# Substitutions in an antibody Fv against a Pseudomonadota protein

Target, a large polyvalent protein associated domain-containing protein from Pseudomonadota (possibly a single domain of it): MSSIGIIFRENRQLKELPEDWIPTPLGTRQKVCEIVGDIMRTVPSGRLALTVTVEGEDESLDPRTISVSGVWGDAEMMVIRALCLAFDGRFYDAETAEFIEL

Starting Fv: VH: EVQLVQSGAEVKKPGESLKISCKGSGYTFTDFDVGWVRQMPGKGLEWMGDINLIYDYTTYSEKFKVQVTISADKSISTAYLQWSSLKASDTAMYYCARSYDDENGNIINVFGYWGQGTLVTVSS VL: DIVMTQTPLSLSVTPGQPASISCRSSQSQLHKIFASFIHWYLQKPGQSPQLLIYKYSNRASGVPDRFSGSGSGTDFTLKISRVEAEDVGVYYCSQTLKNPATFGQGTKVEIK

Predicted complex (target, then binder):
């Protein structure tokens, strides 16, 4: 599988999170999808090795995470940074099990 | 209709090479990852690795990384799993599988479509 | 590696009765986020695996509504509300958050 990363709001270290912790909502689904779409449209005509998904098991609820899969090259990291900035979020890399500082 | 058609069963001896194939049809081949899953006789499923066909990179389980090579030929919509030197312990069923797309067109990192399997028997 | 542990490993069910299969993950972080990376497959006798449930609770296209998935944290459940003869086979849970992607040991469901 491609590498998995997750963007969500959290200021604490991973070790400090309780077992029942859930991330703070990013905003309404409509607004979150709009922001993600705007950012993805700023990529000039080229391809990214990156799939971006607005998560949520119940689409009627406000999304709490954005998942990304792909390769973290320079172009992909620029998009990831833009997403983190737009949502005041951090980027968790599932392979290293750590936040990647942006 | 999405289909993955694999090459036929193989009977090989230890030390021989082998390349089995997985041909995708009914979709844009390069839009989806193709993965390979091993099932040893009477056992469960093991992810071996996959290939991203947009950027031609492969990801391997560490268990299989030095034992097999995953590749593809986009011109014929075909992915491959290859051994340079088979061992008796490679006797298994091998499946290829493609990622799933939900009703909104999002690609989900899960195996939504599977080939029929290729039985590889390696015996002296 | 994330270990997925299924219970029971074998299940005999009277036709029309419910069945329930549990899957427990060794993943220790981000339990609520992890659910989005839990999936269920069915392998019918002599067939390839097929996707049943993705992201722990979503039925794949064409899967009957008698199949449902639930869970949170490290514990996930697949339920069949009324088992039919066509439901026999081996059920696998899996995780795709961290490479290597891993599967549970499988649960064989039979009709008695």
């Amino acid at each position: 599988m491609s590498s998995i990363g997750i963007i969500f709001r959290e200021n604490r270290q991973l070790k400090e999170l309780p077992e029942d912790w859930i991330p703070t909502p990013l905003g309404t689904r409509q607004k979150v999808c709009e922001i993600v779409g705007d950012i993805m449209r700023t990529v000039p005509s080229g391809r990214l090795a990156l799939t971006v998904t607005v998560e949520g098991e119940d689409e009627s609820l406000d999304p709490r995470t954005i998942s990304v899969s792909g390769v973290w090259g320079d172009a992909e990291m620029m998009v990831i940074r833009a997403l983190c900035l737009a949502f005041d979020g951090r980027f968790y890399d599932a392979e290293t099990a750590e936040f990647i500082e942006l | 209709e999405v289909q993955l058609v694999q090459s036929g069963a193989e009977v090989k001896k230890p030390g021989e090479s082998l390349k089995i194939s997985c041909k995708g049809s009914g979709y844009t081949f390069t839009d989806f990852d193709v993965g390979w899953v091993r099932q040893m006789p009477g056992k469960g499923l093991e992810w071996m690795g996959d290939i991203n066909l947009i950027y031609d990179y492969t990801t391997y389980s560490e268990k299989f990384k030095v034992q097999v090579t995953i590749s593809a030929d986009k011109s014929i919509s075909t992915a491959y799993l290859q051994w340079s030197s088979l061992k008796a312990s490679d006797t298994a069923m091998y499946y290829c599988a493609r990622s799933y797309d939900d009703e909104n067109g999002n690609i989900i990192n899960v195996f939504g479509y599977w080939g029929q399997g290729t039985l590889v028997t390696v015996s002296s | 590696d994330i270990v997925m542990t299924q219970t029971p490993l074998s299940l005999s069910v009277t036709p029309g009765q419910p069945a329930s299969i549990s899957c427990r993950s060794s993943q220790s972080q981000l339990h609520k986020i992890f659910a989005s990376f839990i999936h269920w497959y069915l392998q019918k006798p002599g067939q390839s695996p097929q996707l049943l449930i993705y992201k722990y609770s979503n039925r794949a296209s064409g899967v009957p509504d008698r199949f449902s998935g639930s869970g949170s944290g490290t514990d996930f459940t697949l339920k069949i509300s009324r088992v039919e003869a066509e439901d026999v086979g081996v059920y696998y849970c899996s995780q795709t958050l961290k490479n290597p992607a891993t599967f549970g040991q499988g649960t064989k469901v039979e009709i008695k």

Numbering is sequential along each chain. Binder residues are marked VH or VL, and all others are the target's.

At the starting site, both antibody chains meet the target's N-terminal Met1. CDR-L1 covers a hydrophobic patch including Ile4, Ile6, Phe8, Trp21 and Tyr92. CDR-H2 lies along the loop from Arg47 to Ala49, and CDR-L2 faces the acidic Glu55 and Glu57. All structures and binding outcomes here are computed, not measured.

Each candidate is compared with the reference, the best design so far, beginning with the starting Fv.

## CDR-H2 and the VL loops

Our model suggests that lysine in place of VH Tyr55 enhances recognition of the target. The tyrosine lies against Arg47, Leu48 and Ala49 and hydrogen-bonds to their backbone. The lysine keeps the Ala49 contact and forms a salt bridge with Glu76, so a positive charge may suit this edge of the site. This candidate becomes the reference.

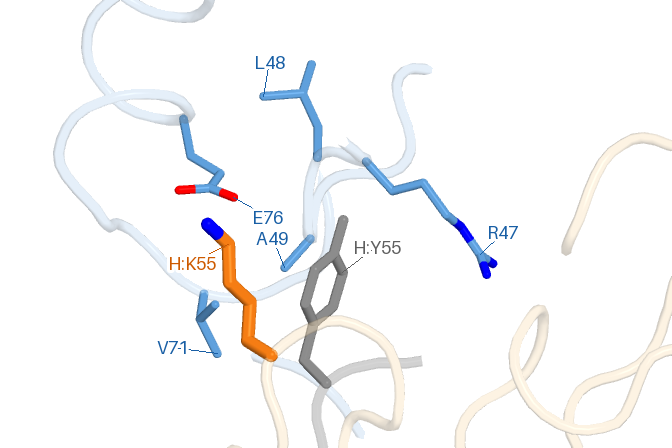
Lysine (orange) in place of VH Tyr55 (gray), with target Arg47, Leu48, Ala49, Val71 and Glu76 in blue. Dashes in these pictures mark polar contacts in a single prediction; only those that persist from model to model count as bonds in the text.

If tyrosine is engineered in place of VL Gln27, the target is predicted to find the Fv an essentially unchanged partner. A glancing contact with Tyr92 becomes a hydrogen bond, but losses elsewhere, including the VH Lys55 salt bridge, may offset it. The reference stays.

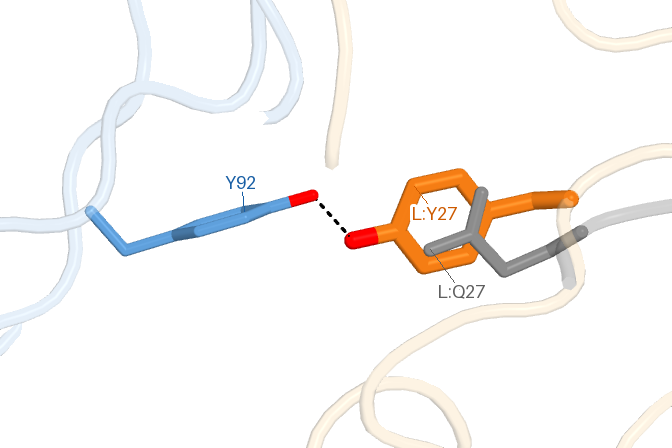
Tyrosine in place of VL Gln27, beside target Tyr92.

With histidine in place of VL Asn58, the binder's modelled hold stays about the same. Both side chains only graze Glu57, so little seems to be at stake, and the substitution is dropped.

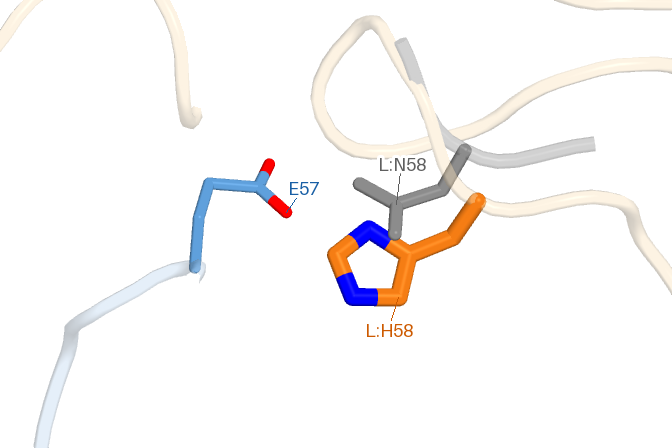
Histidine in place of VL Asn58, beside target Glu57.

Our model suggests that arginine in place of VH Ile54 has little effect on recognition. The isoleucine rests on Leu48 and Ala49, whereas the arginine finds no lasting partner, and VH Lys55 loses Ala49 and Glu76. New hydrogen bonds from VH Asn52 and VH Tyr57 to Thr51 may compensate. The reference stands.

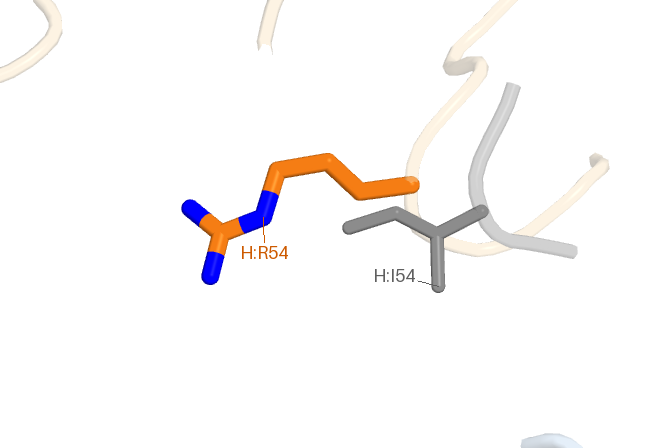
Arginine in place of VH Ile54, with the old binder laid onto the new pose and no target residue near enough to draw.

The next candidate combines leucine in place of VH Ile54, phenylalanine in place of VL His31 and asparagine in place of VL Leu97. The target is expected to find it much the same partner. VH Leu54 adds contact with Arg47, and VL Phe31 reaches Leu17 and Trp21 as well as Glu19, but VL Asn97 only brushes Ile4 and Ala94, where leucine sits snugly. Gains and losses may cancel, and none of the substitutions is kept.

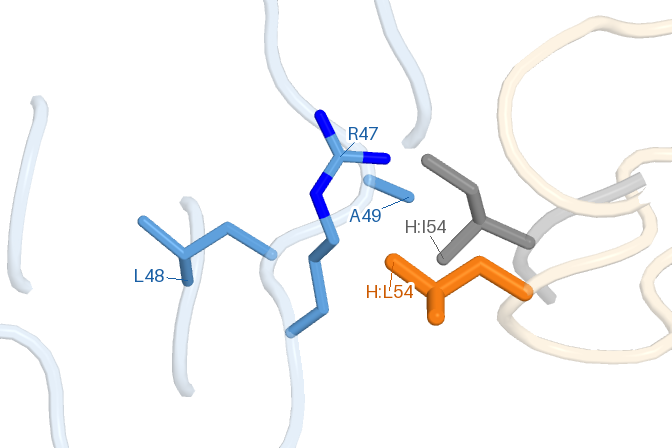
Leucine in place of VH Ile54, with target Arg47, Leu48 and Ala49.

With isoleucine in place of VL Gln29, the predicted hold remains about level. The glutamine skims Leu14, Tyr92 and Ala97. The isoleucine settles against Tyr92, but VL Phe37 loses Ile6, perhaps an even trade. The reference is unchanged.

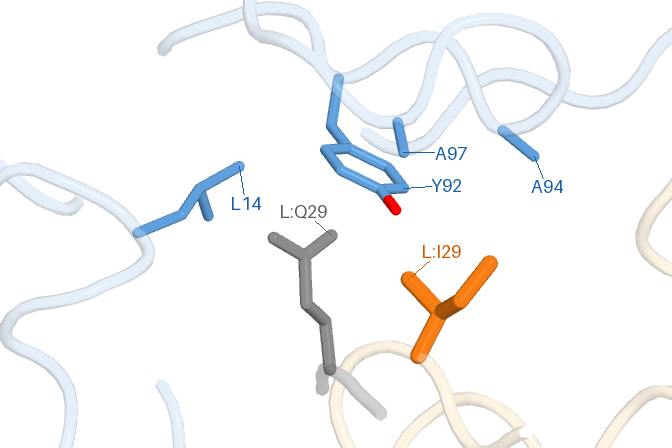
Isoleucine in place of VL Gln29, with target Leu14, Tyr92, Ala94 and Ala97.

Our model suggests that methionine in place of VL Leu30 leaves recognition much as it is. It keeps the leucine's contacts with Trp21 and Tyr92 and extends to Phe8 and Leu14. Wider coverage of this patch brings no evident benefit, so leucine stays.

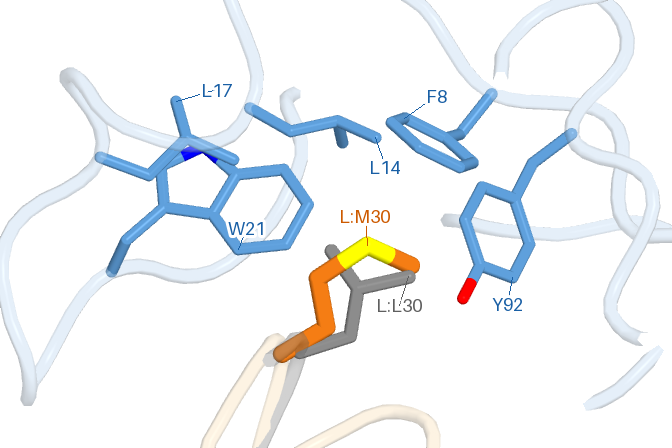
Methionine in place of VL Leu30, with target Phe8, Leu14, Leu17, Trp21 and Tyr92.

## The target's N-terminus and the hydrophobic patch

If valine is engineered in place of VH Ser99, the target is predicted to find the Fv a tighter partner. Neither residue touches the target consistently, so the effect is probably indirect, perhaps through the shape of CDR-H3. Elsewhere, VH Thr59 gains a hydrogen bond to the Met1 backbone, VL Ala101 meets Met1 and VL Leu30 reaches Leu14. The VH Lys55 salt bridge is among the contacts lost, which suggests it is dispensable. This candidate becomes the reference.

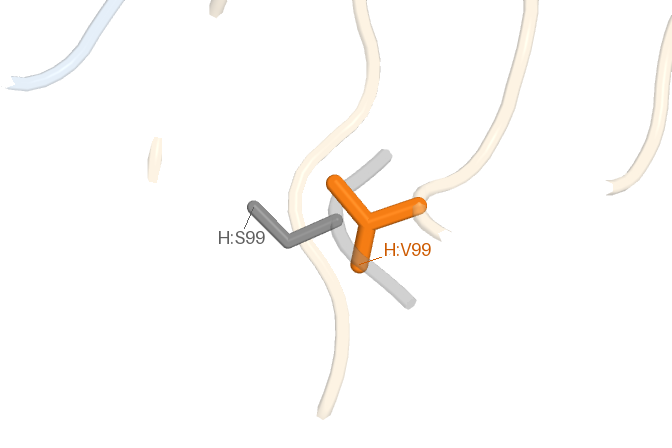
Valine in place of VH Ser99, with no target residue near enough to draw.

With threonine in place of VL Ile33, aspartate in place of VL Asn58 and proline in place of VL Thr96, the modelled hold loosens sharply. In the reference, VL Ile33 nestles among Ile6, Phe8, Trp21, Pro23 and Thr65, VL Asn58 borders Glu57, and VL Thr96 touches Met1. The candidate cannot be placed reliably on the target. Lost hydrophobic packing, charge repulsion or a distorted CDR-L3 could each contribute, and the whole set is discarded.

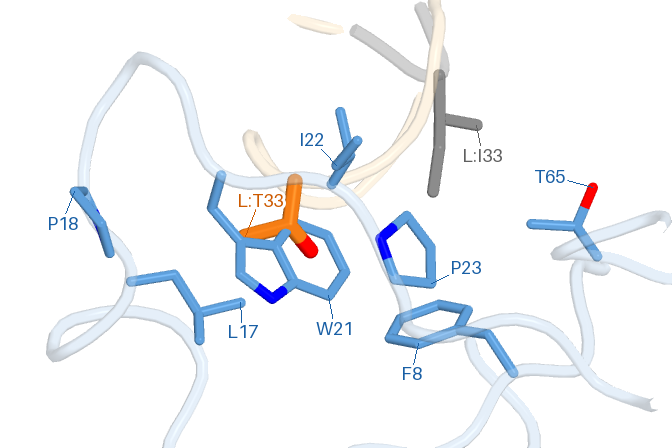
Threonine in place of VL Ile33, laid onto the earlier design's pose near target Phe8, Trp21, Pro23 and Thr65.

Our model suggests that arginine in place of VL Phe37 severely hinders recognition. The phenyl ring lies on Ile4 and Ile6, and with arginine no dependable binding pose emerges. A charged group is probably costly against these aliphatic side chains. Phenylalanine stays.

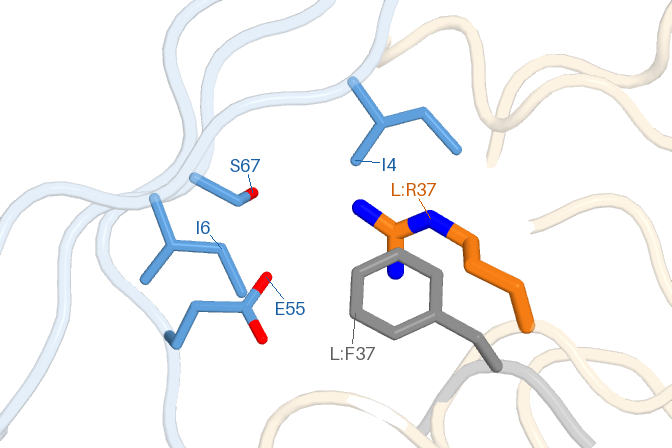
Arginine in place of VL Phe37, with target Ile4, Ile6, Glu55 and Ser67.

If phenylalanine is put in place of VH Asn109, the target is expected to find the Fv a looser partner. The asparagine contacts Met1 and Ser2 and hydrogen-bonds to the Ser2 backbone. The ring cannot make that bond and lies against Thr51 instead, while VL Asn99 loses Glu95. The reference stands.

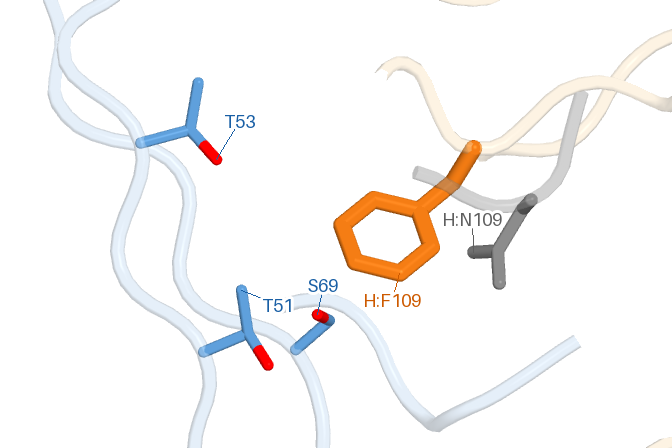
Phenylalanine in place of VH Asn109, with the old binder laid onto the new pose, near target Thr51, Thr53 and Ser69.

With glycine in place of VH Asn109, the predicted hold also loosens. Only a faint contact with Met1 remains at this position. Since both adding bulk and removing the side chain do harm, the asparagine's fit and its hydrogen bond to Ser2 probably matter. It is retained.

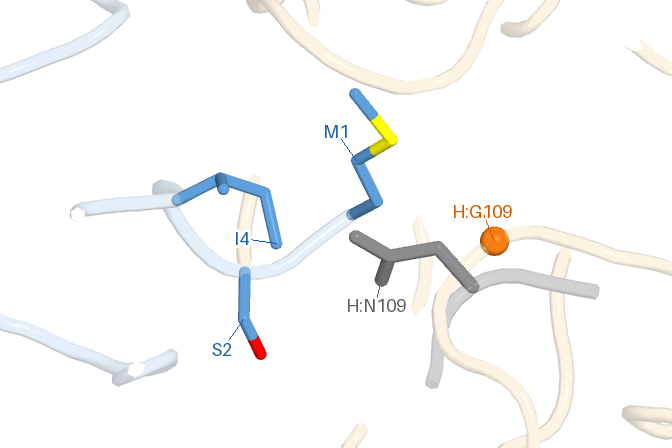
Glycine in place of VH Asn109, with target Met1, Ser2 and Ile4.

Our model suggests that glutamate in place of VH Lys55, asparagine in place of VL Phe37 and histidine in place of VL Tyr56 together greatly hinder recognition. In the reference, VH Lys55 touches Ala49 and bonds to the Leu48 backbone, VL Phe37 covers Ile4 and Ile6, and VL Tyr56 grazes Glu57. The candidate has no trustworthy pose to compare. Losing the phenyl ring and placing an acid near Glu76 are plausible causes, though neither is isolated here. Nothing is carried forward.

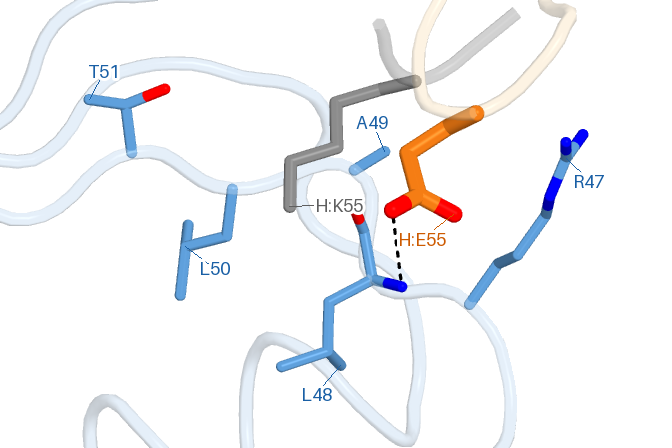
Glutamate in place of VH Lys55, with target Arg47 through Thr51.

If tyrosine is engineered in place of VL Pro100, the target is predicted to find the Fv a much looser partner. Either residue scarcely reaches Met1, but the pose shifts. VH Tyr57 loses Ser2 and Ala49 and VH Thr59 loses Met1, while other VH contacts form. The proline may act by shaping CDR-L3, and it stays.

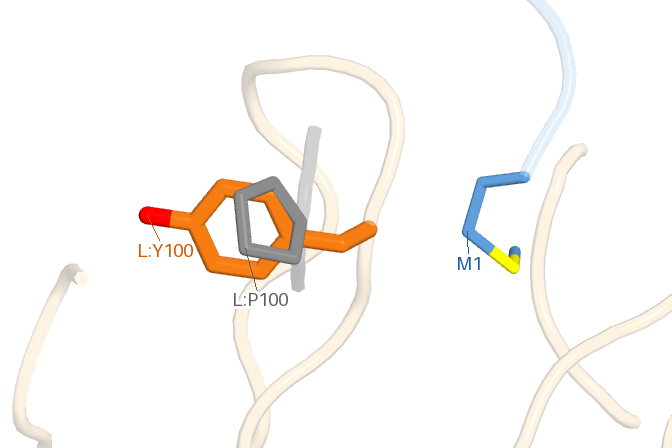
Tyrosine in place of VL Pro100, beside target Met1.

With isoleucine in place of VL Leu97, the computed hold loosens. Leucine fits against Ile4 and Ala94, whereas its isomer only skims them and Glu95. VL Leu30 also loses Leu14, and VL Phe37 loses Ile6. Side-chain shape seems to matter, although the earlier asparagine here shows no net cost alongside other substitutions. Leucine is kept.

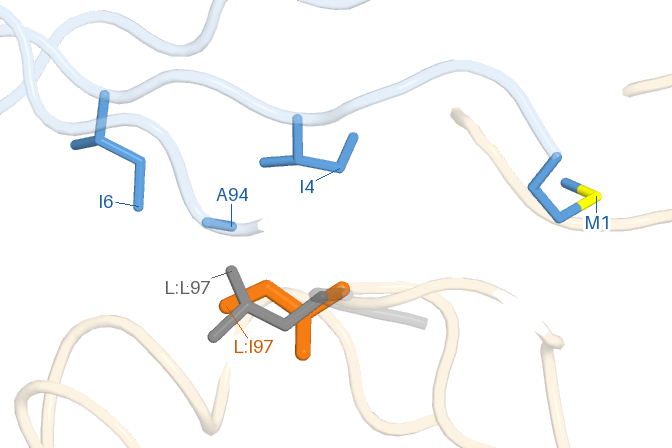
Isoleucine in place of VL Leu97, with target Met1, Ile4, Ile6 and Ala94.

## Polar contacts around Ser2 and Glu57

Our model suggests that leucine in place of VH Asp33 does not appreciably affect recognition. The aspartate lightly touches Ser2, while leucine presses on both Met1 and Ser2. The VH Lys55 salt bridge returns, but VH Tyr57 and VH Thr59 lose hydrogen bonds to Ser2 and Met1, which may even things out. The reference stays.

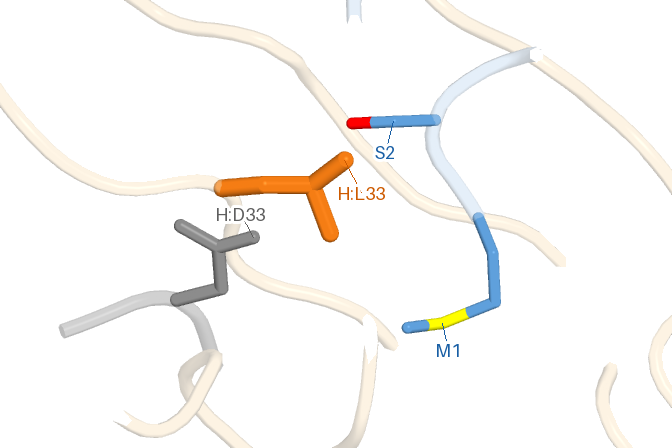
Leucine in place of VH Asp33, with target Met1 and Ser2.

If lysine is put in place of VL Asn58, the target is expected to find the Fv a similar partner. Despite its complementary charge, lysine remains as marginal to Glu57 as asparagine or histidine, and it is not kept.

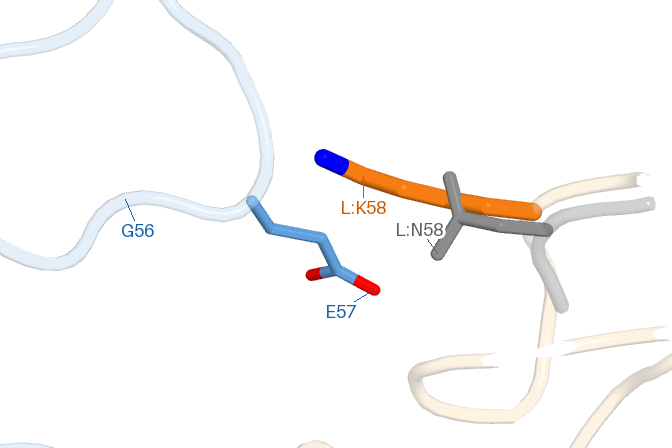
Lysine in place of VL Asn58, with target Gly56 and Glu57.

With tyrosine in place of VH Ile108, serine in place of VL His31 and arginine in place of VL Tyr56, the predicted hold tightens. VH Tyr108 gives up the isoleucine's contact with Ser69, and VL Ser31 gives up the histidine's with Glu19. VL Arg56 turns a glancing contact with Glu57 into close packing and a salt bridge. Elsewhere, VH Thr30 and VH Asp31 engage Arg47 and VH Asp33 bonds to Ser2, while VH Tyr57 and VH Thr59 lose contacts. The Glu57 salt bridge is a plausible contributor, but no substitution is tested alone. All three are kept.

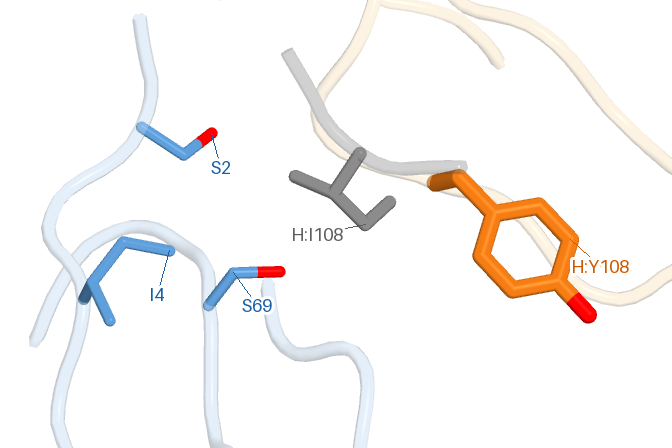
Tyrosine in place of VH Ile108, with target Ser2, Ile4 and Ser69.

## The whole interface

This last candidate is the best overall, with a confidently modelled interface and far better predicted binding than the start. It carries VH Lys55, VH Val99, VH Tyr108, VL Ser31 and VL Arg56.

Final Fv: VH: EVQLVQSGAEVKKPGESLKISCKGSGYTFTDFDVGWVRQMPGKGLEWMGDINLIKDYTTYSEKFKVQVTISADKSISTAYLQWSSLKASDTAMYYCARVYDDENGNIYNVFGYWGQGTLVTVSS VL: DIVMTQTPLSLSVTPGQPASISCRSSQSQLSKIFASFIHWYLQKPGQSPQLLIYKRSNRASGVPDRFSGSGSGTDFTLKISRVEAEDVGVYYCSQTLKNPATFGQGTKVEIK

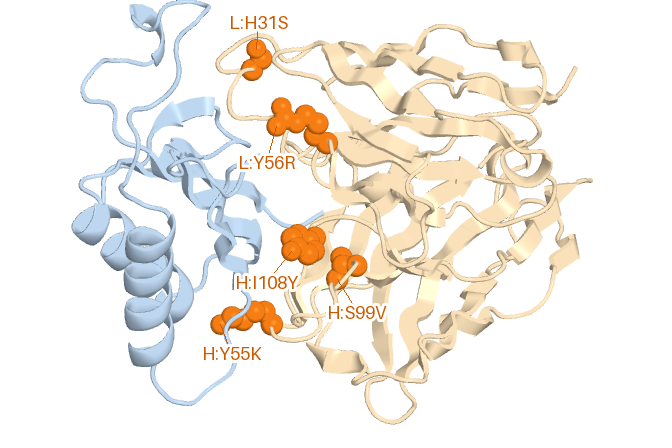
The final complex, with the target pale blue, the binder pale orange and side chains that differ from the start as orange spheres.

The predictions favor hydrophobic side chains over the target's nonpolar patch: VL Phe37 on Ile4 and Ile6, VL Leu97 on Ile4 and Ala94, leucine or methionine at VL position 30, and probably VL Ile33 against Phe8 and Trp21. At the N-terminus they favor a compact hydrogen-bonding side chain, VH Asn109, with VH Asp50 and VL Asn99 bonding to the Met1 backbone. Valine at VH position 99 and proline at VL position 100 appear to help indirectly.

Positive charge appears to suit positions that can reach a target glutamate: VH Lys55 at Glu76, VL Lys55 at Glu55 and VL Arg56 at Glu57. It adds nothing evident at VL position 58. The predictions argue against arginine at VL position 37, isoleucine at VL position 97, tyrosine at VL position 100, and phenylalanine or glycine at VH position 109. Extra contacts alone are a poor guide, since several candidates add them without any predicted gain.